# Design review: a helical minibinder against bacterial L-threonylcarbamoyladenylate synthase

The target is L-threonylcarbamoyladenylate synthase from Bacteria, an enzyme that helps make a modified base found in transfer RNA. The sequence used here may be a single domain of it. The binder is a 94-residue minibinder that meets the target with two helices and a C-terminal loop.

All structures and binding outcomes below come from computation; none has been measured.

Target sequence: MEIIKLDPKHPDSEELDKAVAIIENGGVIGYPTDTIYGLGADINNDQAVEKVFALKQRQKDKPILILAAWLEQVQSLTEFFSEQAKLLASYFWPGPLTMIFPAANHVNPLVTGTVGTIGVRIPSHRVSLELIRRSGVPITSTSANLSGAPNPTSAEDVIAAFGDKLDAVIDTGPSPTSLPSTIVSVVSAEIKIIREGAISRRKIEEVIGEL

Starting binder sequence: EKKKSPFSKLSEKVRSKLEKSKLEKMKQEFRKEYREYRELNRELKELEEEFRESGGKGSEELEEKMAKIEEEMEELAKEMIEKAYKLYANDADD

The site is built mostly from strands and loops, with a few helix residues at its edge. It has a basic patch (Lys56, Arg58, Lys60, Lys62), a non-polar surface around Pro63, Leu65, Ile100 and Val115, and a loop running from Gly113 to Gly116. Acidic residues, including Asp46, Glu50 and Glu79, lie towards the edges. In the starting model, binder helix 1 covers the Gly113–Gly116 loop, helix 2 lies over the non-polar surface, and the C-terminal loop reaches the basic patch.

## 1. A89W

The A89W mutant is a far poorer predicted binder than the starting design, which remains the best design so far. Binder Ala89 sits in the loop just after helix 2, where its small side chain rests against target Ile194. The mutant has no reliably modelled interface, so the contacts of Trp89 are unknown. A likely reason is size: tryptophan is much bulkier than alanine and may not fit against this strand.

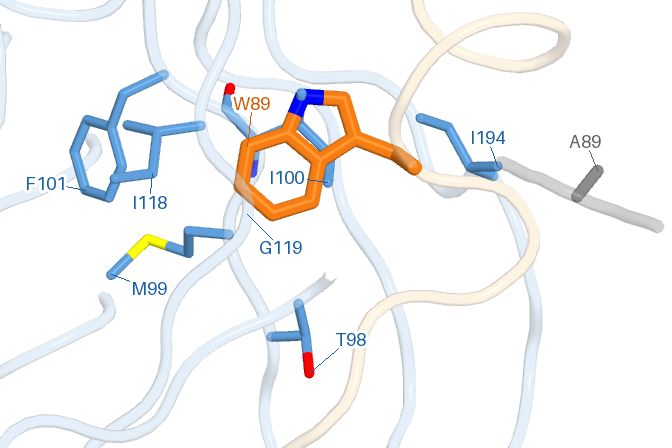
Close-up of A89W laid onto the earlier design's pose, with the old side chain gray, the new one orange and target residues blue, including Ile100, Ile118 and Ile194. Throughout, dashed lines are the polar contacts of just the one model drawn; only those that persist from model to model count as bonds in the text.

## 2. F30Y + D91F

Together, these two substitutions are predicted to be strongly damaging, and neither is kept. Binder Phe30, on helix 1, packs against target Val115, Thr117 and Val187. Binder Asp91, in the C-terminal loop, forms a salt bridge with target Arg58. The model gives no dependable position for either new side chain. Phenylalanine at 91 carries no charge to pair with Arg58, which may contribute, but the pair cannot be split into separate effects.

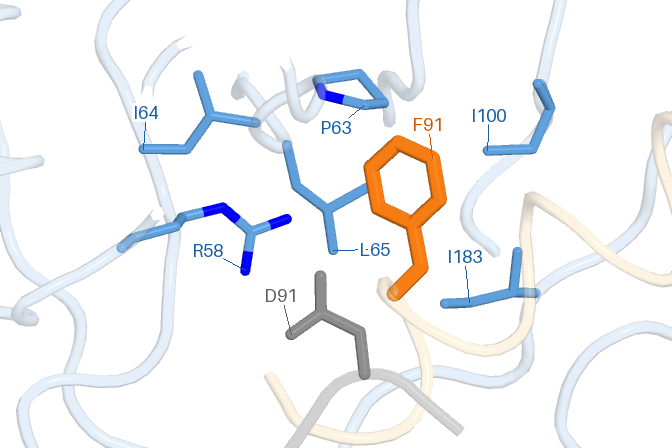
Close-up of D91F, with target residues Arg58, Pro63, Leu65 and Ile100 among those drawn.

## 3. D91W + D94Q

Predicted binding is weaker for this mutant, by a plain margin, and the starting design stays in place. Both residues belong to the C-terminal loop: binder Asp91 pairs with target Arg58, while binder Asp94 packs against target Leu65. The new contacts cannot be read with confidence. Tryptophan, like phenylalanine before it, cannot replace the negative charge at 91, a plausible part of the loss. How much D94Q adds is unknown.

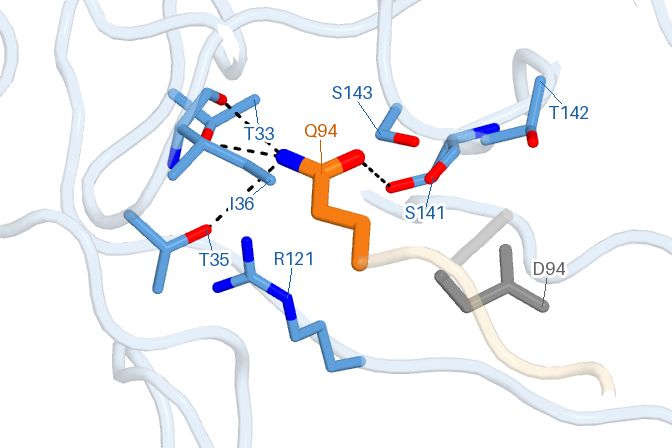
Close-up of D94Q, with target residues Thr33, Thr35, Arg121 and Ser141 among those drawn.

## 4. E24D + D93L

The predicted effect is negative and large, so both substitutions are dropped. Binder Glu24, on helix 1, lies close to target Asp61, which has the same charge, and aspartate would keep that charge. Binder Asp93 does far more: it forms salt bridges with target Lys56 and Arg58, hydrogen-bonds to Ser147, and uses its backbone to reach Thr142 and Ser143. No trustworthy pose shows what replaces these contacts. Leucine cannot form the salt bridges, which probably matters, although E24D is not tested apart from it.

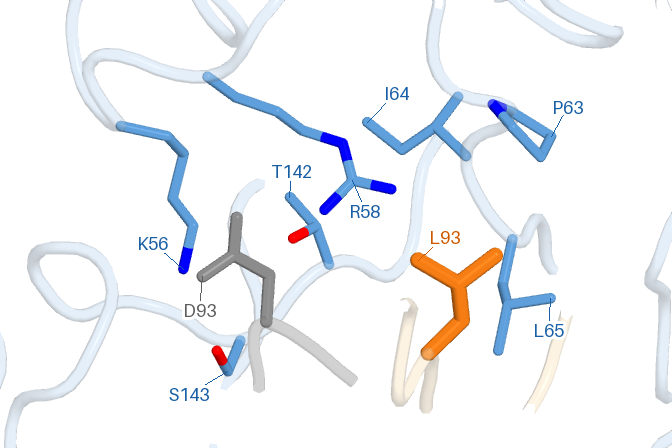
Close-up of D93L laid onto the earlier design's pose, with target residues Lys56, Arg58, Leu65 and Ser143 among those drawn.

## 5. K27A

This mutant is a better predicted binder and becomes the best design so far. Binder Lys27, in helix 1, starts with a hydrogen bond to the side chain of target Thr114, others to the backbone of Asp61 and Gly113, and packing on Thr114 and Val115. Ala27 gives these up and keeps one backbone-to-backbone hydrogen bond with Thr114. Elsewhere, binder Ser16 gains a hydrogen bond to target Glu50, binder Glu19 packs on Lys60 and binder Lys20 on Asp46, while binder Arg31 loses its bond to the Thr114 backbone. The smaller side chain may let the helix settle better against this loop. Since K27A is tested alone, the gain belongs to it.

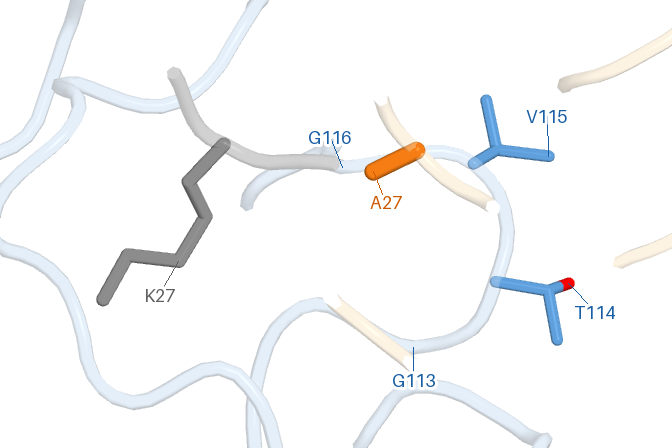
Close-up of K27A with the old binder laid onto the new pose, showing target residues Gly113, Thr114, Val115 and Gly116.

## 6. L23F + A27L

Starting from the K27A design, this pair makes a far poorer predicted binder, and the best design so far keeps Leu23 and Ala27. Binder Leu23 is one helical turn before Ala27 and packs on target Asp61, Pro109, Leu110, Gly113 and Thr114. Ala27 holds the backbone hydrogen bond with Thr114. The modelled interface is too uncertain to trace either new residue. Both substitutions add bulk beside the same loop, so crowding is a reasonable suspicion, but the blame cannot be divided.

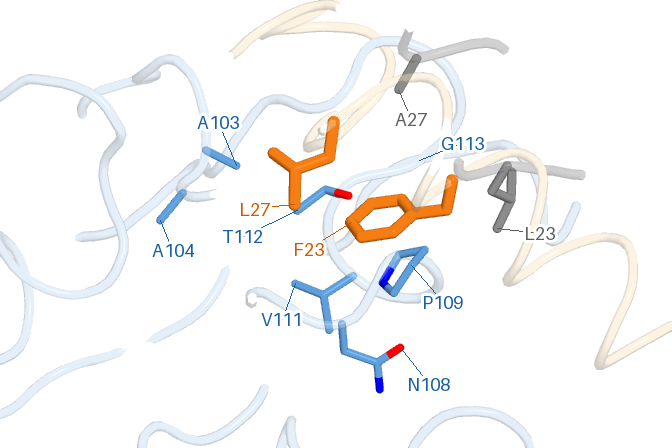
Close-up of L23F and A27L laid onto the earlier design's pose, with target residues Asn108, Pro109, Thr112 and Gly113 among those drawn.

## 7. A84S + Y88L

This combination is predicted to be highly damaging and is not carried forward. Binder Ala84, on helix 2, makes only slight contact with target Ile100 and Ile194. Binder Tyr88, one turn later, packs on Pro63, Leu65, Ile100, Thr117 and Ile194 and hydrogen-bonds to Thr117. The mutant's own contacts are not resolved. Leucine is non-polar but has neither the ring nor the hydroxyl of tyrosine, which may explain part of the loss.

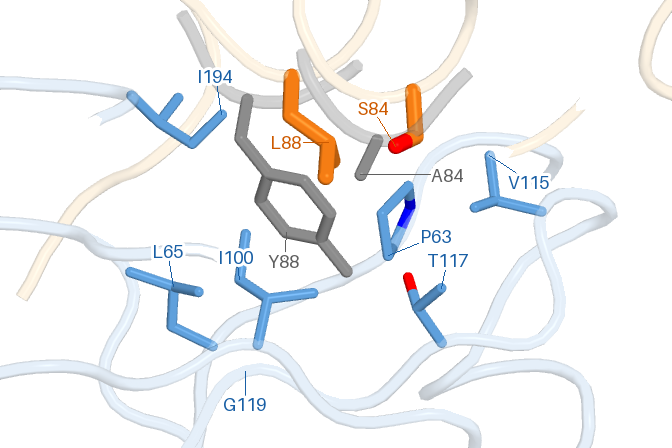
Close-up of Y88L and A84S, with target residues Pro63, Leu65, Ile100 and Thr117 among those drawn.

## 8. E24W + Y88V

Predicted binding is much weaker, and Glu24 and Tyr88 both stay. In the current best design, binder Glu24 packs on target Pro109, at the opposite end of the interface from Tyr88 and its non-polar pocket. No firm pose emerges for Trp24 or Val88. Valine is smaller than tyrosine and cannot hydrogen-bond to Thr117 through its side chain, so a loss there is plausible. E24W may be harmful too.

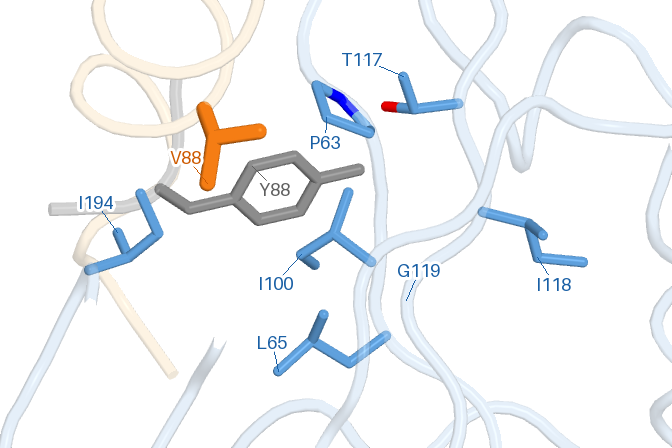
Close-up of Y88V, with target residues Pro63, Leu65, Ile100 and Thr117 among those drawn.

## 9. L23E + E24N

The mutant is a far poorer predicted binder, leaving the best design so far unchanged. Binder Leu23 brings a non-polar side chain to target Pro109 and Leu110, with Asp61, Gly113 and Thr114 nearby; its neighbor Glu24 packs on Pro109. What the new residues touch remains unclear. Glutamate puts a negative charge where a non-polar group had packed, a likely cost, though E24N changes at the same time.

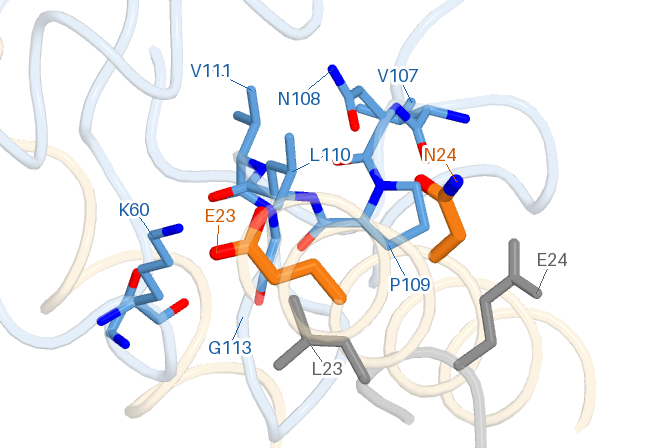
Close-up of L23E and E24N laid onto the earlier design's pose, with target residues Lys60, Pro109, Leu110 and Gly113 among those drawn.

## 10. K13N + A27L

Here again the predicted effect is strongly negative, and neither substitution is retained. Binder Lys13, near the start of helix 1, only grazes target Gln47, whereas Ala27 holds its backbone hydrogen bond to Thr114. The prediction does not settle on an interface for the mutant. Leucine at 27 now appears in two failing pairs with different partners, which makes its extra size a natural suspect, but it is never tested alone.

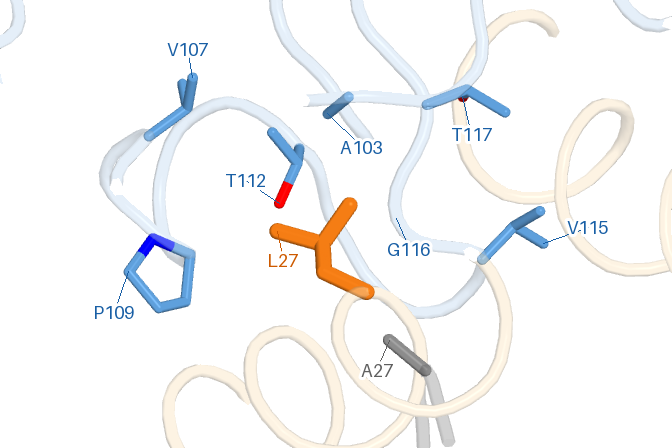
Close-up of A27L laid onto the earlier design's pose, with target residues Pro109, Thr112, Val115 and Thr117 among those drawn.

## 11. I81S + D93W

This pair is predicted to be severely damaging, so Ile81 and Asp93 remain. Binder Ile81, on helix 2, packs on target Glu190 and Lys192. Binder Asp93 still pairs with Lys56 and Arg58 and hydrogen-bonds to Ser147. The replacement contacts cannot be stated with any confidence. Tryptophan, like leucine earlier, removes the charge that faces two basic residues, a probable cost; the share due to I81S is unknown.

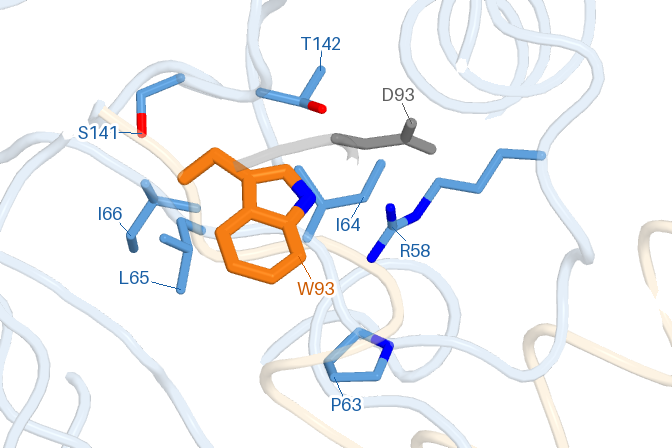
Close-up of D93W laid onto the earlier design's pose, with target residues Arg58, Pro63, Leu65 and Thr142 among those drawn.

## 12. L87F + D94N

Predicted binding is stronger, and this mutant becomes the best design so far, carrying both substitutions along with K27A. Binder Leu87, near the end of helix 2, packs on target Pro63 and Val115; Phe87 keeps both contacts and adds Lys62. At 94, asparagine makes much the same light contacts as aspartate, near Leu65, Thr142, Ser143, Pro180 and Arg195. Some helix 1 packing is lost, by Leu23 on Asp61 and Thr114 and by Glu24 on Pro109. The larger aromatic surface at 87 may help, but the two substitutions are not separated.

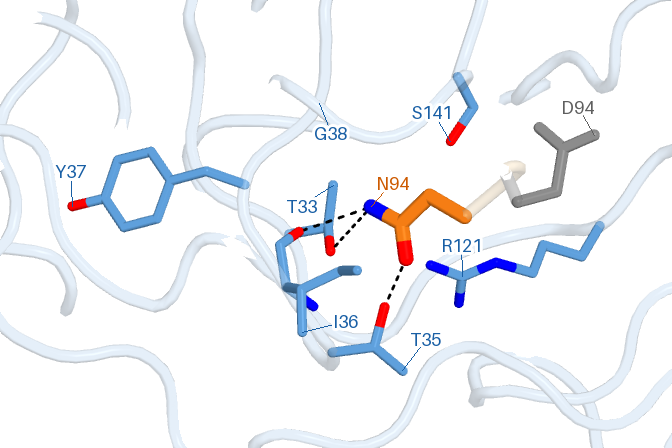
Close-up of D94N, with target residues Thr33, Thr35, Ile36 and Ser141 among those drawn.

## 13. K17E

The substitution is predicted to be tolerated: binding is about the same, and the best design so far keeps Lys17. This helix 1 residue has no steady contact with the target. Glu17 comes close to target Asp46, and like charges should repel slightly. Elsewhere, binder Tyr85 gains a hydrogen bond to the backbone of Ile193. These changes may offset each other, though the contacts do not prove it.

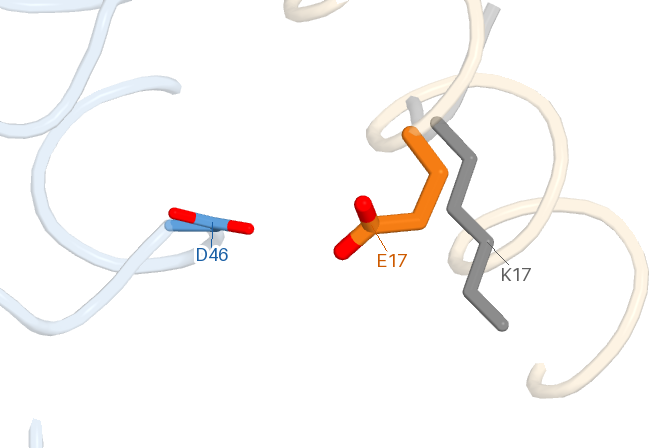
Close-up of K17E beside target residue Asp46.

## 14. A77T + A89V

This mutant is a poorer predicted binder by a plain margin, and both alanines stay. Binder Ala77, on helix 2, touches target Ser188 lightly; Thr77 packs on Ser188 and Glu190. In the loop, Ala89 lightly touches Ile194 and Arg195, while Val89 keeps only the Ile194 contact. Phe87 also gains packing on Asp61. The contacts do not account for the loss, since contact grows at 77 and shrinks only a little at 89.

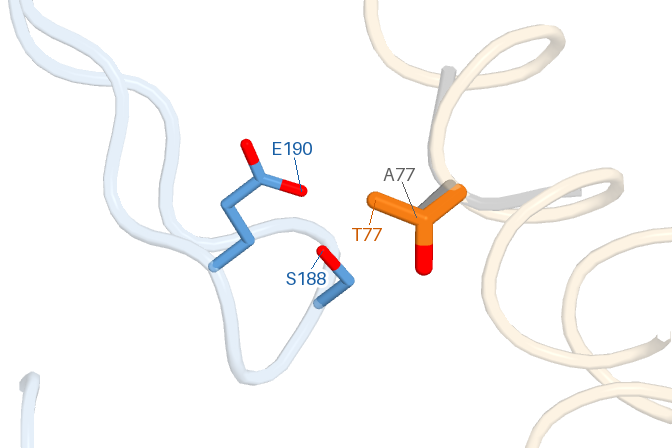
Close-up of A77T with target residues Ser188 and Glu190.

## 15. S16R + A92D

Together, these substitutions are predicted to be advantageous, and both are carried forward. Binder Ser16, on helix 1, begins with a hydrogen bond to target Glu50; Arg16 forms a salt bridge with Glu50 and also packs on Asp46. Binder Ala92, in the C-terminal loop, lightly touches Ser143. Asp92 forms salt bridges with Lys56 and Arg58, hydrogen-bonds to Ser147, and makes backbone hydrogen bonds to Ser143. Helix 2 gains contacts as well, with Met80 on Val187, Ala84 on Ile194 and Tyr85 to the Ile193 backbone. Each new charge faces its opposite on the target, which probably helps, but the gain cannot be assigned to one substitution.

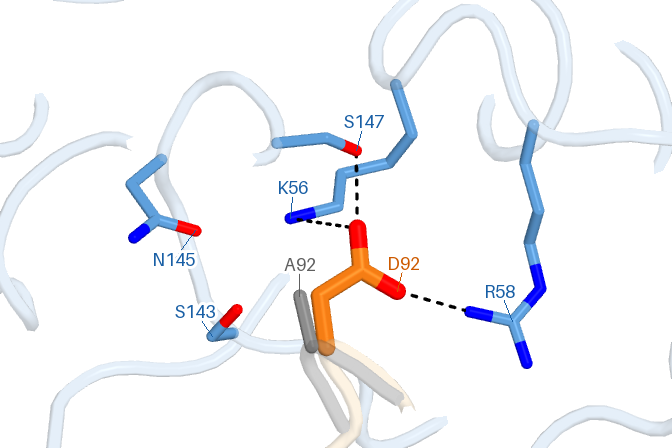
Close-up of A92D, with target residues Lys56, Arg58, Ser143 and Ser147 among those drawn.

## The final design

The mutant from the last trial is the best overall. It carries S16R, K27A, L87F, A92D and D94N, is a far better predicted binder than the starting design, and has a confidently modelled interface.

Final binder sequence: EKKKSPFSKLSEKVRRKLEKSKLEKMAQEFRKEYREYRELNRELKELEEEFRESGGKGSEELEEKMAKIEEEMEELAKEMIEKAYKFYANDDDN

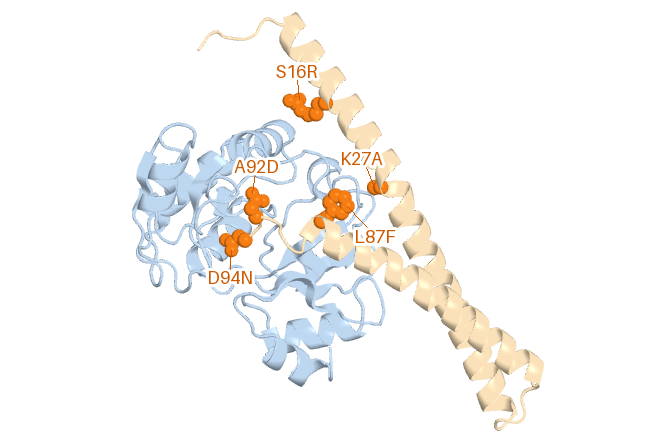
The whole final complex, with the target pale blue, the binder pale orange and the side chains that differ from the start shown as orange spheres.

## What this target wants from a binder

The predictions favor a small residue at binder position 27, beside target Thr114. Alanine beats lysine in a clean test, and leucine fails in both pairs that include it. Nearby, position 23 seems to want leucine against Pro109 and Leu110; phenylalanine and glutamate both appear in failing pairs.

On helix 2, the predictions favor aromatic residues at 87 and 88. Phe87 arrives in a successful pair, and replacing Tyr88 with leucine or valine accompanies large losses. Ala89 is best left small: tryptophan is clearly harmful alone, and valine belongs to a poorer pair.

The C-terminal loop should offer negative charge to Lys56 and Arg58. Asp91, Asp92 and Asp93 do this in the final model, and every pair that puts a large non-polar or aromatic residue at 91 or 93 loses. At the other end, Arg16 suits the acidic Glu50, while position 17 appears indifferent to charge.

The main things to avoid are bulk at 27 and 89, and loss of acidic groups at 91 and 93. Most of these lessons rest on paired substitutions, so testing them singly would be the most useful next step.